# Minibinder design against an Enterobacteriaceae exopolysaccharide biosynthesis protein

The target is an exopolysaccharide biosynthesis protein from Enterobacteriaceae.

Target sequence: MKKLIIVNEVCSDNIGDHAINLGVLKILDEYNFKGISYGFDAEKKNVGPTIKKSKKESSFIRFLKFIKNKTLKNNRFYKYSLWILRNYSRVSSITKQNKGQAIIIGGGQLIQSGGTFAIAMYTWTLFSKLRNLDIYIIGVGCAEHFDRIDRFLFKRSLSRAKDILVREKSSISKIKDFFDCDVRYIPDLAYALFKQDDYNHKKDNLAIIGCTAYYVYMKNINELGLKDIMTFEQYINAWISIILDECNEHRVLLLSTTVEDAEFSRIVYNQISKNYIHLLDRIIIKDEVLPVREYIELLKTAKIVRSGRMHSLILGHISGCKCIPYNINKKIEHFSHEYLDHDASNISKSVYNSFGNAFSGDKGSK

Starting binder: MELFEFMDKAGVPDEDIDKFFEMMALLAEYGEKSEEALEVFFDGLESLIEEANSENPDPEKFRAKLEEFFRRMDAVIEKLEQ

This is the structural model for those sequences.
Amino acid sequence: MKKLIIVNEVCSDNIGDHAINLGVLKILDEYNFKGISYGFDAEKKNVGPTIKKSKKESSFIRFLKFIKNKTLKNNRFYKYSLWILRNYSRVSSITKQNKGQAIIIGGGQLIQSGGTFAIAMYTWTLFSKLRNLDIYIIGVGCAEHFDRIDRFLFKRSLSRAKDILVREKSSISKIKDFFDCDVRYIPDLAYALFKQDDYNHKKDNLAIIGCTAYYVYMKNINELGLKDIMTFEQYINAWISIILDECNEHRVLLLSTTVEDAEFSRIVYNQISKNYIHLLDRIIIKDEVLPVREYIELLKTAKIVRSGRMHSLILGHISGCKCIPYNINKKIEHFSHEYLDHDASNISKSVYNSFGNAFSGDKGSK
Amino acid sequence: MELFEFMDKAGVPDEDIDKFFEMMALLAEYGEKSEEALEVFFDGLESLIEEANSENPDPEKFRAKLEEFFRRMDAVIEKLEQ
Repeated sequence: MKKLIIVNEVCSDNIGDHAINLGVLKILDEYNFKGISYGFDAEKKNVGPTIKKSKKESSFIRFLKFIKNKTLKNNRFYKYSLWILRNYSRVSSITKQNKGQAIIIGGGQLIQSGGTFAIAMYTWTLFSKLRNLDIYIIGVGCAEHFDRIDRFLFKRSLSRAKDILVREKSSISKIKDFFDCDVRYIPDLAYALFKQDDYNHKKDNLAIIGCTAYYVYMKNINELGLKDIMTFEQYINAWISIILDECNEHRVLLLSTTVEDAEFSRIVYNQISKNYIHLLDRIIIKDEVLPVREYIELLKTAKIVRSGRMHSLILGHISGCKCIPYNINKKIEHFSHEYLDHDASNISKSVYNSFGNAFSGDKGSK
Repeated sequence: MELFEFMDKAGVPDEDIDKFFEMMALLAEYGEKSEEALEVFFDGLESLIEEANSENPDPEKFRAKLEEFFRRMDAVIEKLEQ
């Protein structure tokens, strides 16, 4: 059985990133491959650079002092320098150990500017090329805006890939415009987790609601076209209104896919407990981020999922829920139009077929 | 950290290591203004990384590549500061 390295956001606290990784592993198992997953942007927890004590000051320590002396707090130089210090050895070692094999980078929203993903993609693809790995970038999303440095890094990175499949049809033209690269479409890799038994599972009178943290709302207000920006308190009250309306017909479980959403859901729940104490026997909170399998076990019993998170909606869709999006950004709006009116079983079959064609070297693709 | 560790192993003088740090900082300033600066920097960086990660890395060849990197970066920066 051939062994492959997989690089995605498997080390994040976001359940959607874990669902994507499990989807890749399930597809590979179907094709009789074994995959080992590594973190794209970070190993496991975000830890500082490893500092080794030495009698002589190393170039590593000198670099740390140099960064500190420049006082470039919010500068891209600072972010990229720290990323390099944390990750270069890891990337070099992983790709060296798997020389002459293949690497699968994705899925997730990996093609985006403003963080460290451009330098991460550049580094993974550079070392993979140096080790003669075949590079497949599969199931990735693409953001709307890129600065010059990140456009340069992604253009150079994507040019190294043997095949590139994106999870939004609209990203095909964006990637051509930004990076002069021809790519193909694949549905989100989390759809590989579809099981007919989960989809057909008996439903309880339960609605699952994932409150989306306020910082996400604030980050995306321009895309929402809002006349008035809600304050934090107004935003809490908007979610309380959604939850109270749902309580008229269903028991409610507050369930989150990120730590930040779980923290926000706790705030919303606490305000309900003060002002609507008579409804607390209908409202339950799980303010921990659950493993993907436990999350699906809850979703398959629920009639409804309401969320501003794409992967909460995907997992609800494959679990037979009525999926009600909260349109927090364009990514959720595009997802809703592209997937939620279609049969989840057929989307899942499409994922397997498209993935298999890319990896088998189907010459009709590119 | 293979690149910085190799700089130490290759005997790169401290003043050249510091100059390399300054070139990284200058890229943050000029990289949004000049595609040529990006090309020169990353071509040079890749050349250094390739030598450091080759099967038989050669410290003298690496130091020569580092001097060429500095020469090309100095030339690009001079153009931008005119």

All structures and binding changes here come from computational prediction, not from measurement.

## The helix 3 face and its neighbours

The first mutant swaps L to A at position 38 and E to K at position 50, and is predicted to bind far worse than the starting design, which remains the incumbent. Binder L38 originally rests against target R148, I149 and F152, and binder E50 against target L130. The mutant cannot be placed reliably. Alanine probably gives up hydrophobic packing, though the charge reversal may also contribute.

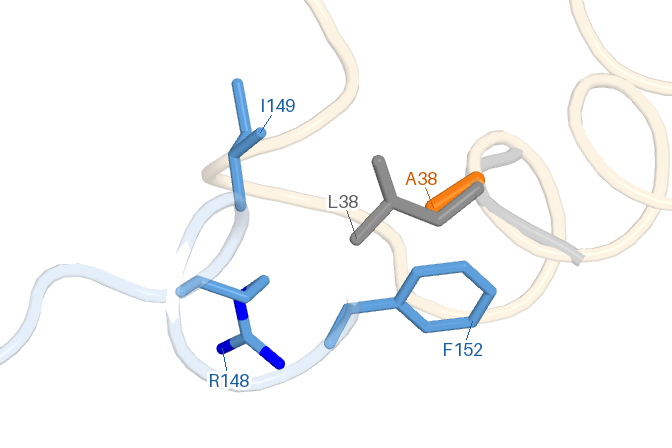
L to A at position 38, overlaid on the earlier pose, with the old side chain gray, the new one orange and target R148, I149 and F152 blue. Dashes in these pictures mark polar contacts in a single prediction; some don't hold up in repeat predictions, and the text doesn't count them.

Swapping F to N at position 42 comes out far behind in the prediction. The phenylalanine sits among target Y122, F152 and L153, whereas the mutant docks differently, with its asparagine against target F63. A small polar amide seems a poor substitute for a ring in this hydrophobic patch.

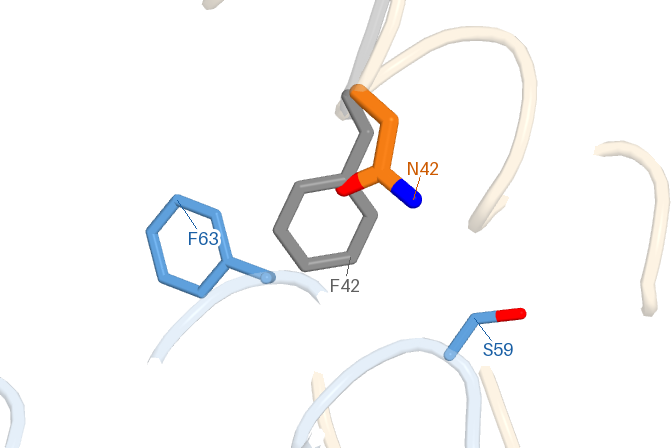
F to N at position 42, with the old binder overlaid on the new pose, beside target S59 and F63.

With G to Y at position 31 and N to Q at position 53, predicted binding is much worse. Binder G31, on helix 2, only grazes target R148 and I149, while binder N53 hydrogen-bonds to target S92. No dependable pose emerges for the mutant. Tyrosine may crowd a spot that glycine fits, or the longer glutamine may misplace its amide.

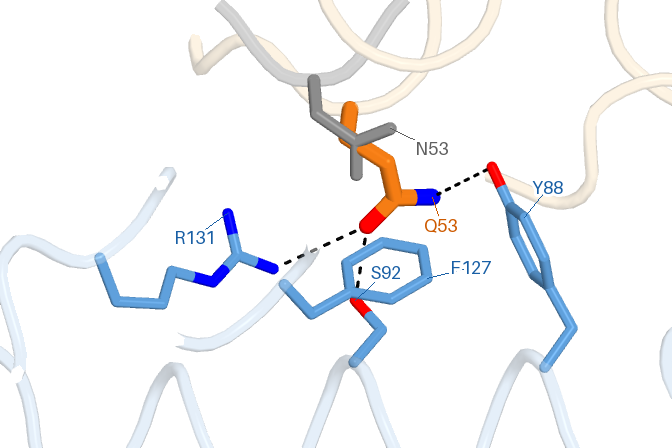
N to Q at position 53, with target Y88, S92, F127 and R131.

A mutant pairing F to L at position 21 with E to D at position 46 also falls far behind in the prediction. On helix 2, binder F21 lies against target R62, F63 and F66. Binder E46 touches target L126, hydrogen-bonds to Y122 and forms salt bridges with R156 and R160. Both replacements are smaller and may fail to reach these partners, but the mutant's placement is too uncertain to tell.

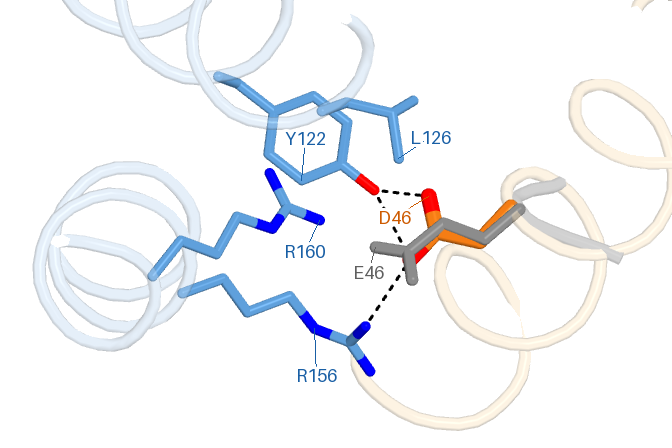
E to D at position 46, with target Y122, L126, R156 and R160.

Changing D to Q at position 14 and E to Y at position 35 leaves predicted binding about level, so neither swap is kept. Binder Y35 settles against target F152, which the glutamate hardly reached. Meanwhile, binder positions 14 and 18 lose their salt bridges to target R62, and position 22 loses its bridge to target K70. The added aromatic packing may offset those losses.

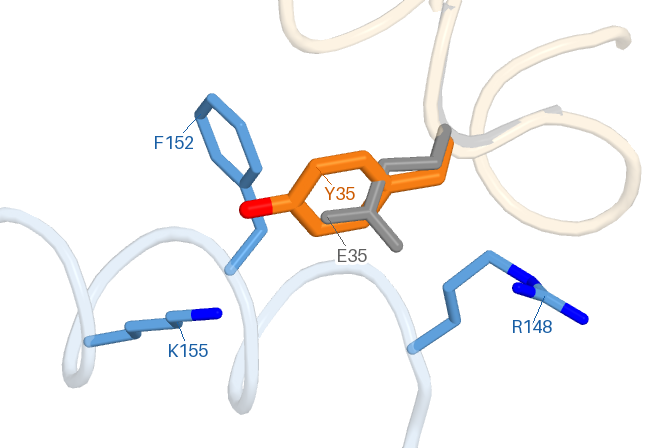
E to Y at position 35, with target R148, F152 and K155.

## Around target F77 and Y122

The mutant with A to S at position 28 and L to F at position 45 is predicted to bind better and becomes the incumbent. Binder position 28 touches target F77 both before and after. Binder L45 has no consistent partner, but F45 reaches target Y122. This aromatic contact is a plausible source of the gain, although neither swap is tested alone.

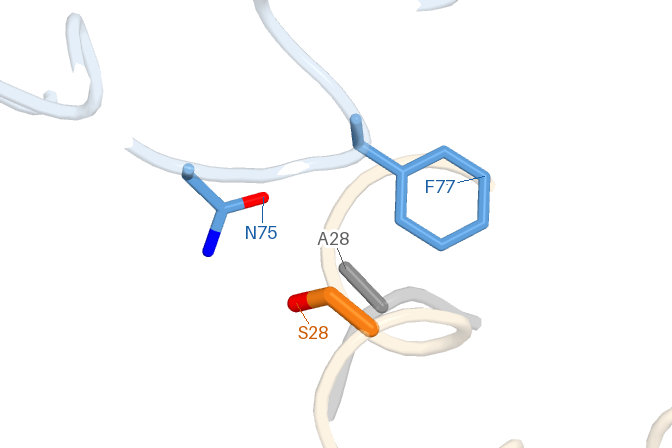
A to S at position 28, with target N75 and F77.

Swapping M to Y at position 24 makes little difference to the prediction, and the incumbent stays. The methionine contacts target F63. Tyrosine also reaches target I67 and F77, and hydrogen-bonds to S81 and the F77 backbone. However, binder D8 and I17 lose contacts with target S59, so a richer local fit may come at a cost elsewhere.

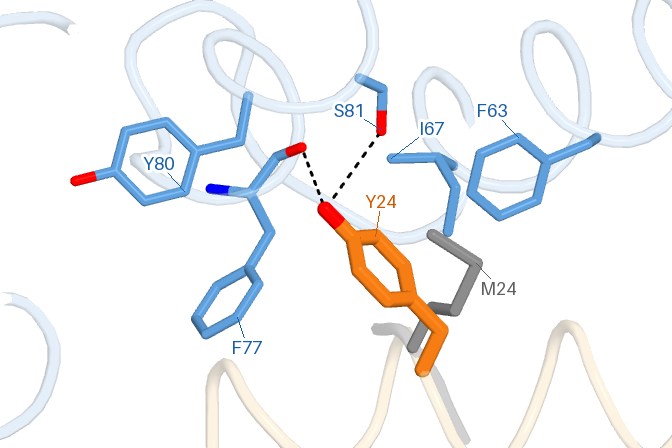
M to Y at position 24, with target F63, I67, F77 and S81.

The swap of L to G at position 27 comes out ahead in the prediction and is carried forward. The leucine, on helix 2, leans on target F77, which glycine scarcely touches. An unfavorable approach between binder E32 and target D147, both acidic, also disappears. That relief might help, but the local contacts do not explain the gain, and glycine usually destabilizes helices.

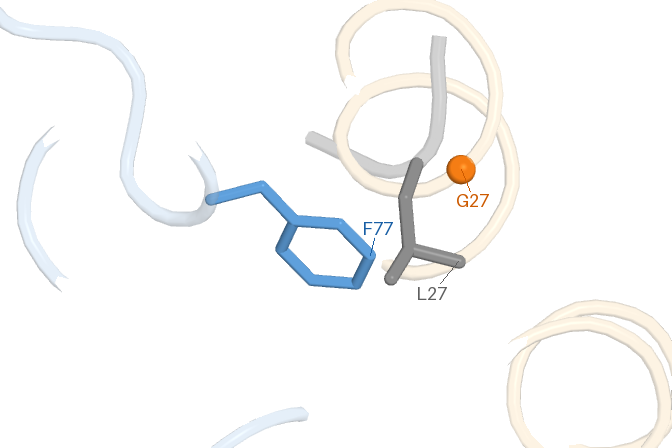
L to G at position 27, with target F77.

## Hydrophobic patches and their charged borders

Combining D to T at position 14 with I to K at position 49 gives a mutant predicted to bind far worse, with no reliable pose. In the incumbent, D14 forms a salt bridge with target R62, and binder I49 nestles among target Y88, L126 and F127. The earlier mutant carrying Q14 lost that bridge and held level, so suspicion falls mainly on placing a charged lysine in a hydrophobic site.

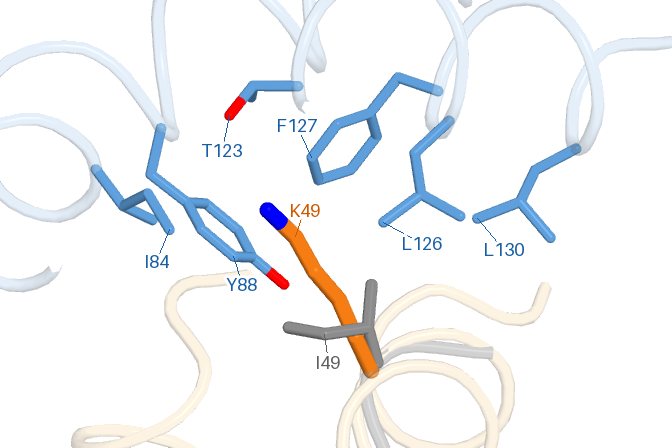
I to K at position 49, overlaid on the earlier pose, with target Y88, L126, F127 and L130.

Predicted binding also drops sharply with S to L at position 28 and D to K at position 43. Leucine keeps the contact with target F77 and adds I149, but gives up serine's hydrogen bond to target N75. Lysine removes the salt bridge to target R156 and puts a positive charge near it. Either lost polar interaction could matter.

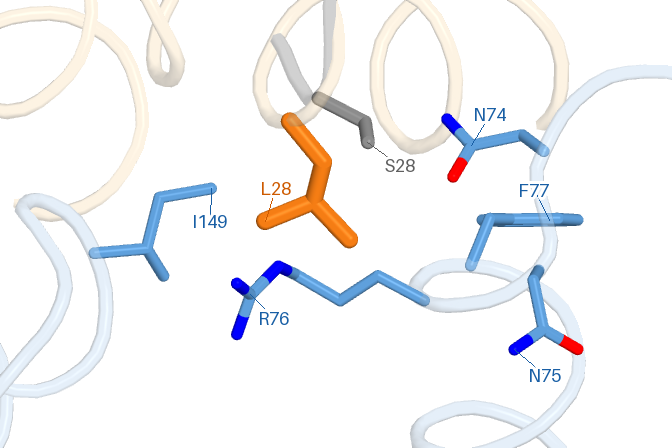
S to L at position 28, with target N75, F77 and I149.

On its own, F to E at position 21 is predicted to bind worse. The glutamate gains a salt bridge with target R62 and still touches F63 and F66, while binder D8 and D14 lose hydrogen bonds. The new charge pair apparently cannot replace a ring lying against the target's phenylalanines.

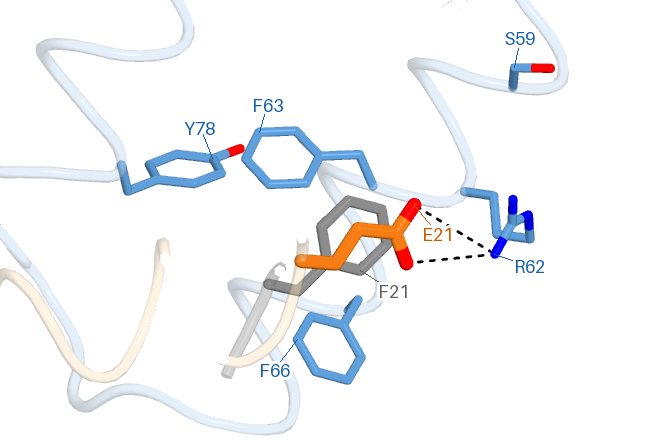
F to E at position 21, with target R62, F63 and F66.

Swapping A to S at position 25 and N to I at position 53 puts the mutant ahead in the prediction, making it the incumbent. Binder A25 only brushes target L72 and N75, whereas S25 sits against F66 and F77. Binder I53 forfeits hydrogen bonds to target Y88 and S92, but extends the packing from F127 to L130 and R131. A nonpolar side chain may suit that surface better, though the credit cannot be divided between the swaps.

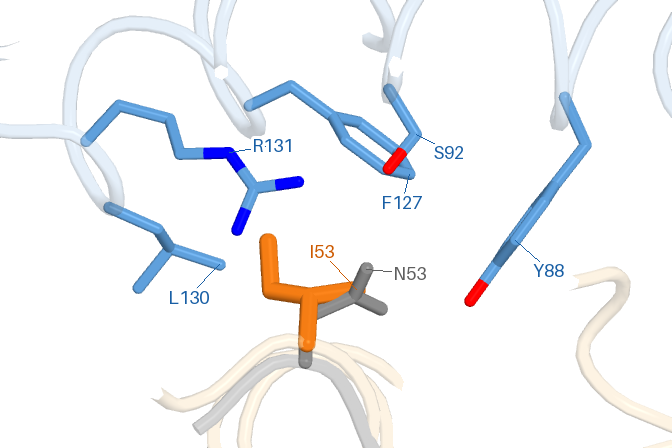
N to I at position 53, with target Y88, S92, F127, L130 and R131.

The mutant with E to L at position 22 roughly ties with the incumbent in the prediction and is not kept. Leucine loses the salt bridge to target K70 and most of the contact with F66, which suggests that neither interaction is essential.

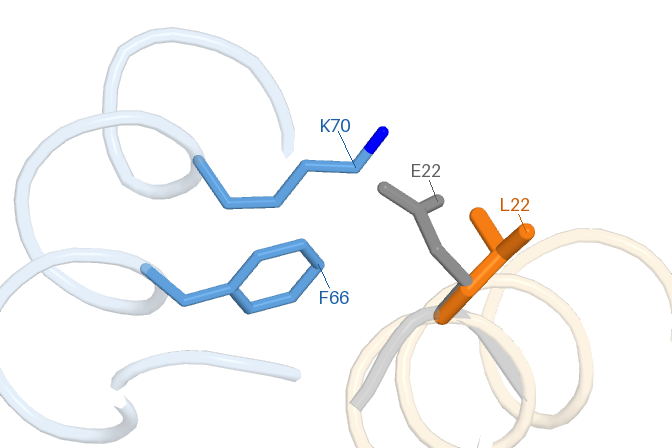
E to L at position 22, with target F66 and K70.

## Around target F152 and R156

Together, L to V at position 38 and E to D at position 50 come out behind in the prediction. Binder D50 still touches target L130, but V38 retains only target F152, losing R148 and I149. As with alanine earlier, a shorter side chain at 38 seems inadequate, although both mutants also alter position 50.

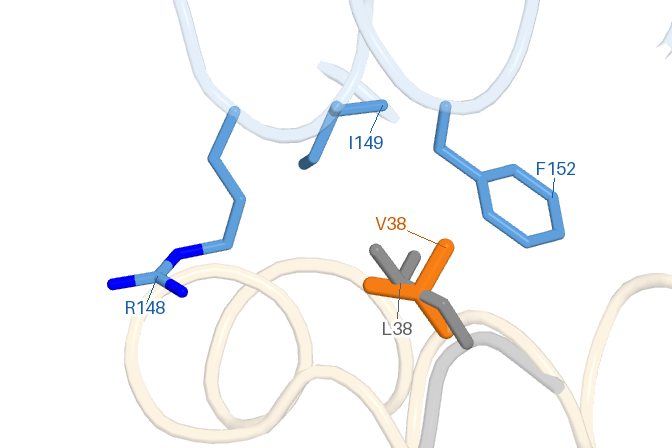
L to V at position 38, with target R148, I149 and F152.

A mutant with E to Q at position 46 is predicted to bind worse. Glutamine stays against target L126 and hydrogen-bonds to R160, but the salt bridges to R156 and R160 and the hydrogen bond to Y122 are gone. Binder F45 also loses contact with target Y122. Since the two side chains are similar in size, the negative charge probably matters.

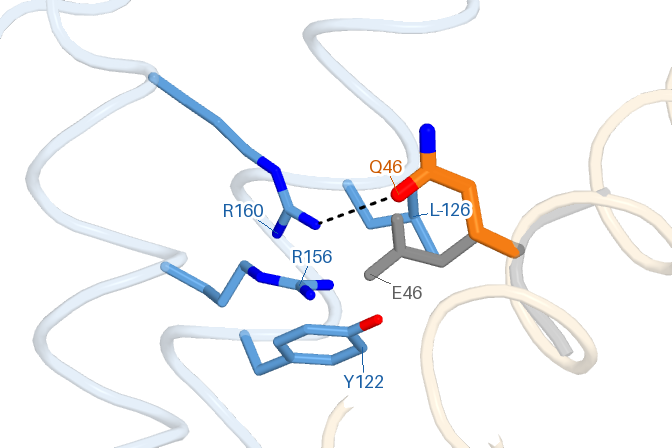
E to Q at position 46, with target Y122, L126, R156 and R160.

## The whole interface

The best design carries A to S at position 25, L to G at 27, A to S at 28, L to F at 45 and N to I at 53. It is predicted to bind far better than the start, with a confidently modelled interface.

Final binder: MELFEFMDKAGVPDEDIDKFFEMMSLGSEYGEKSEEALEVFFDGFESLIEEAISENPDPEKFRAKLEEFFRRMDAVIEKLEQ

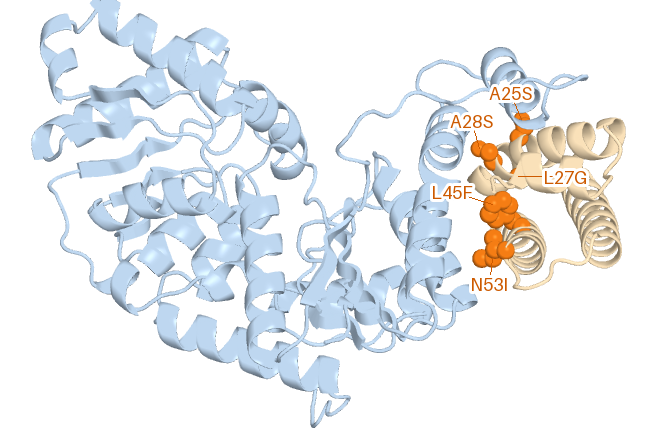
The final complex, with the target pale blue, the binder pale orange and side chains that differ from the start as orange spheres.

The predictions favor aromatic binder residues at position 21, against target F63 and F66, and at 42, against target Y122, F152 and L153. They also favor glutamate at 46, facing target R156 and R160. Paired swaps give less direct support for hydrophobic L38, F45, I49 and I53 and acidic D43 on the binder's helix 3. Near target F77, small residues appear to suit binder positions 25, 27 and 28, though only glycine at 27 is tested alone.

The predictions argue against trading the binder's rings at 21 and 42 for polar groups or neutralizing 46 and, more tentatively, against shortening 38 or 46 or placing lysine at 43 or 49.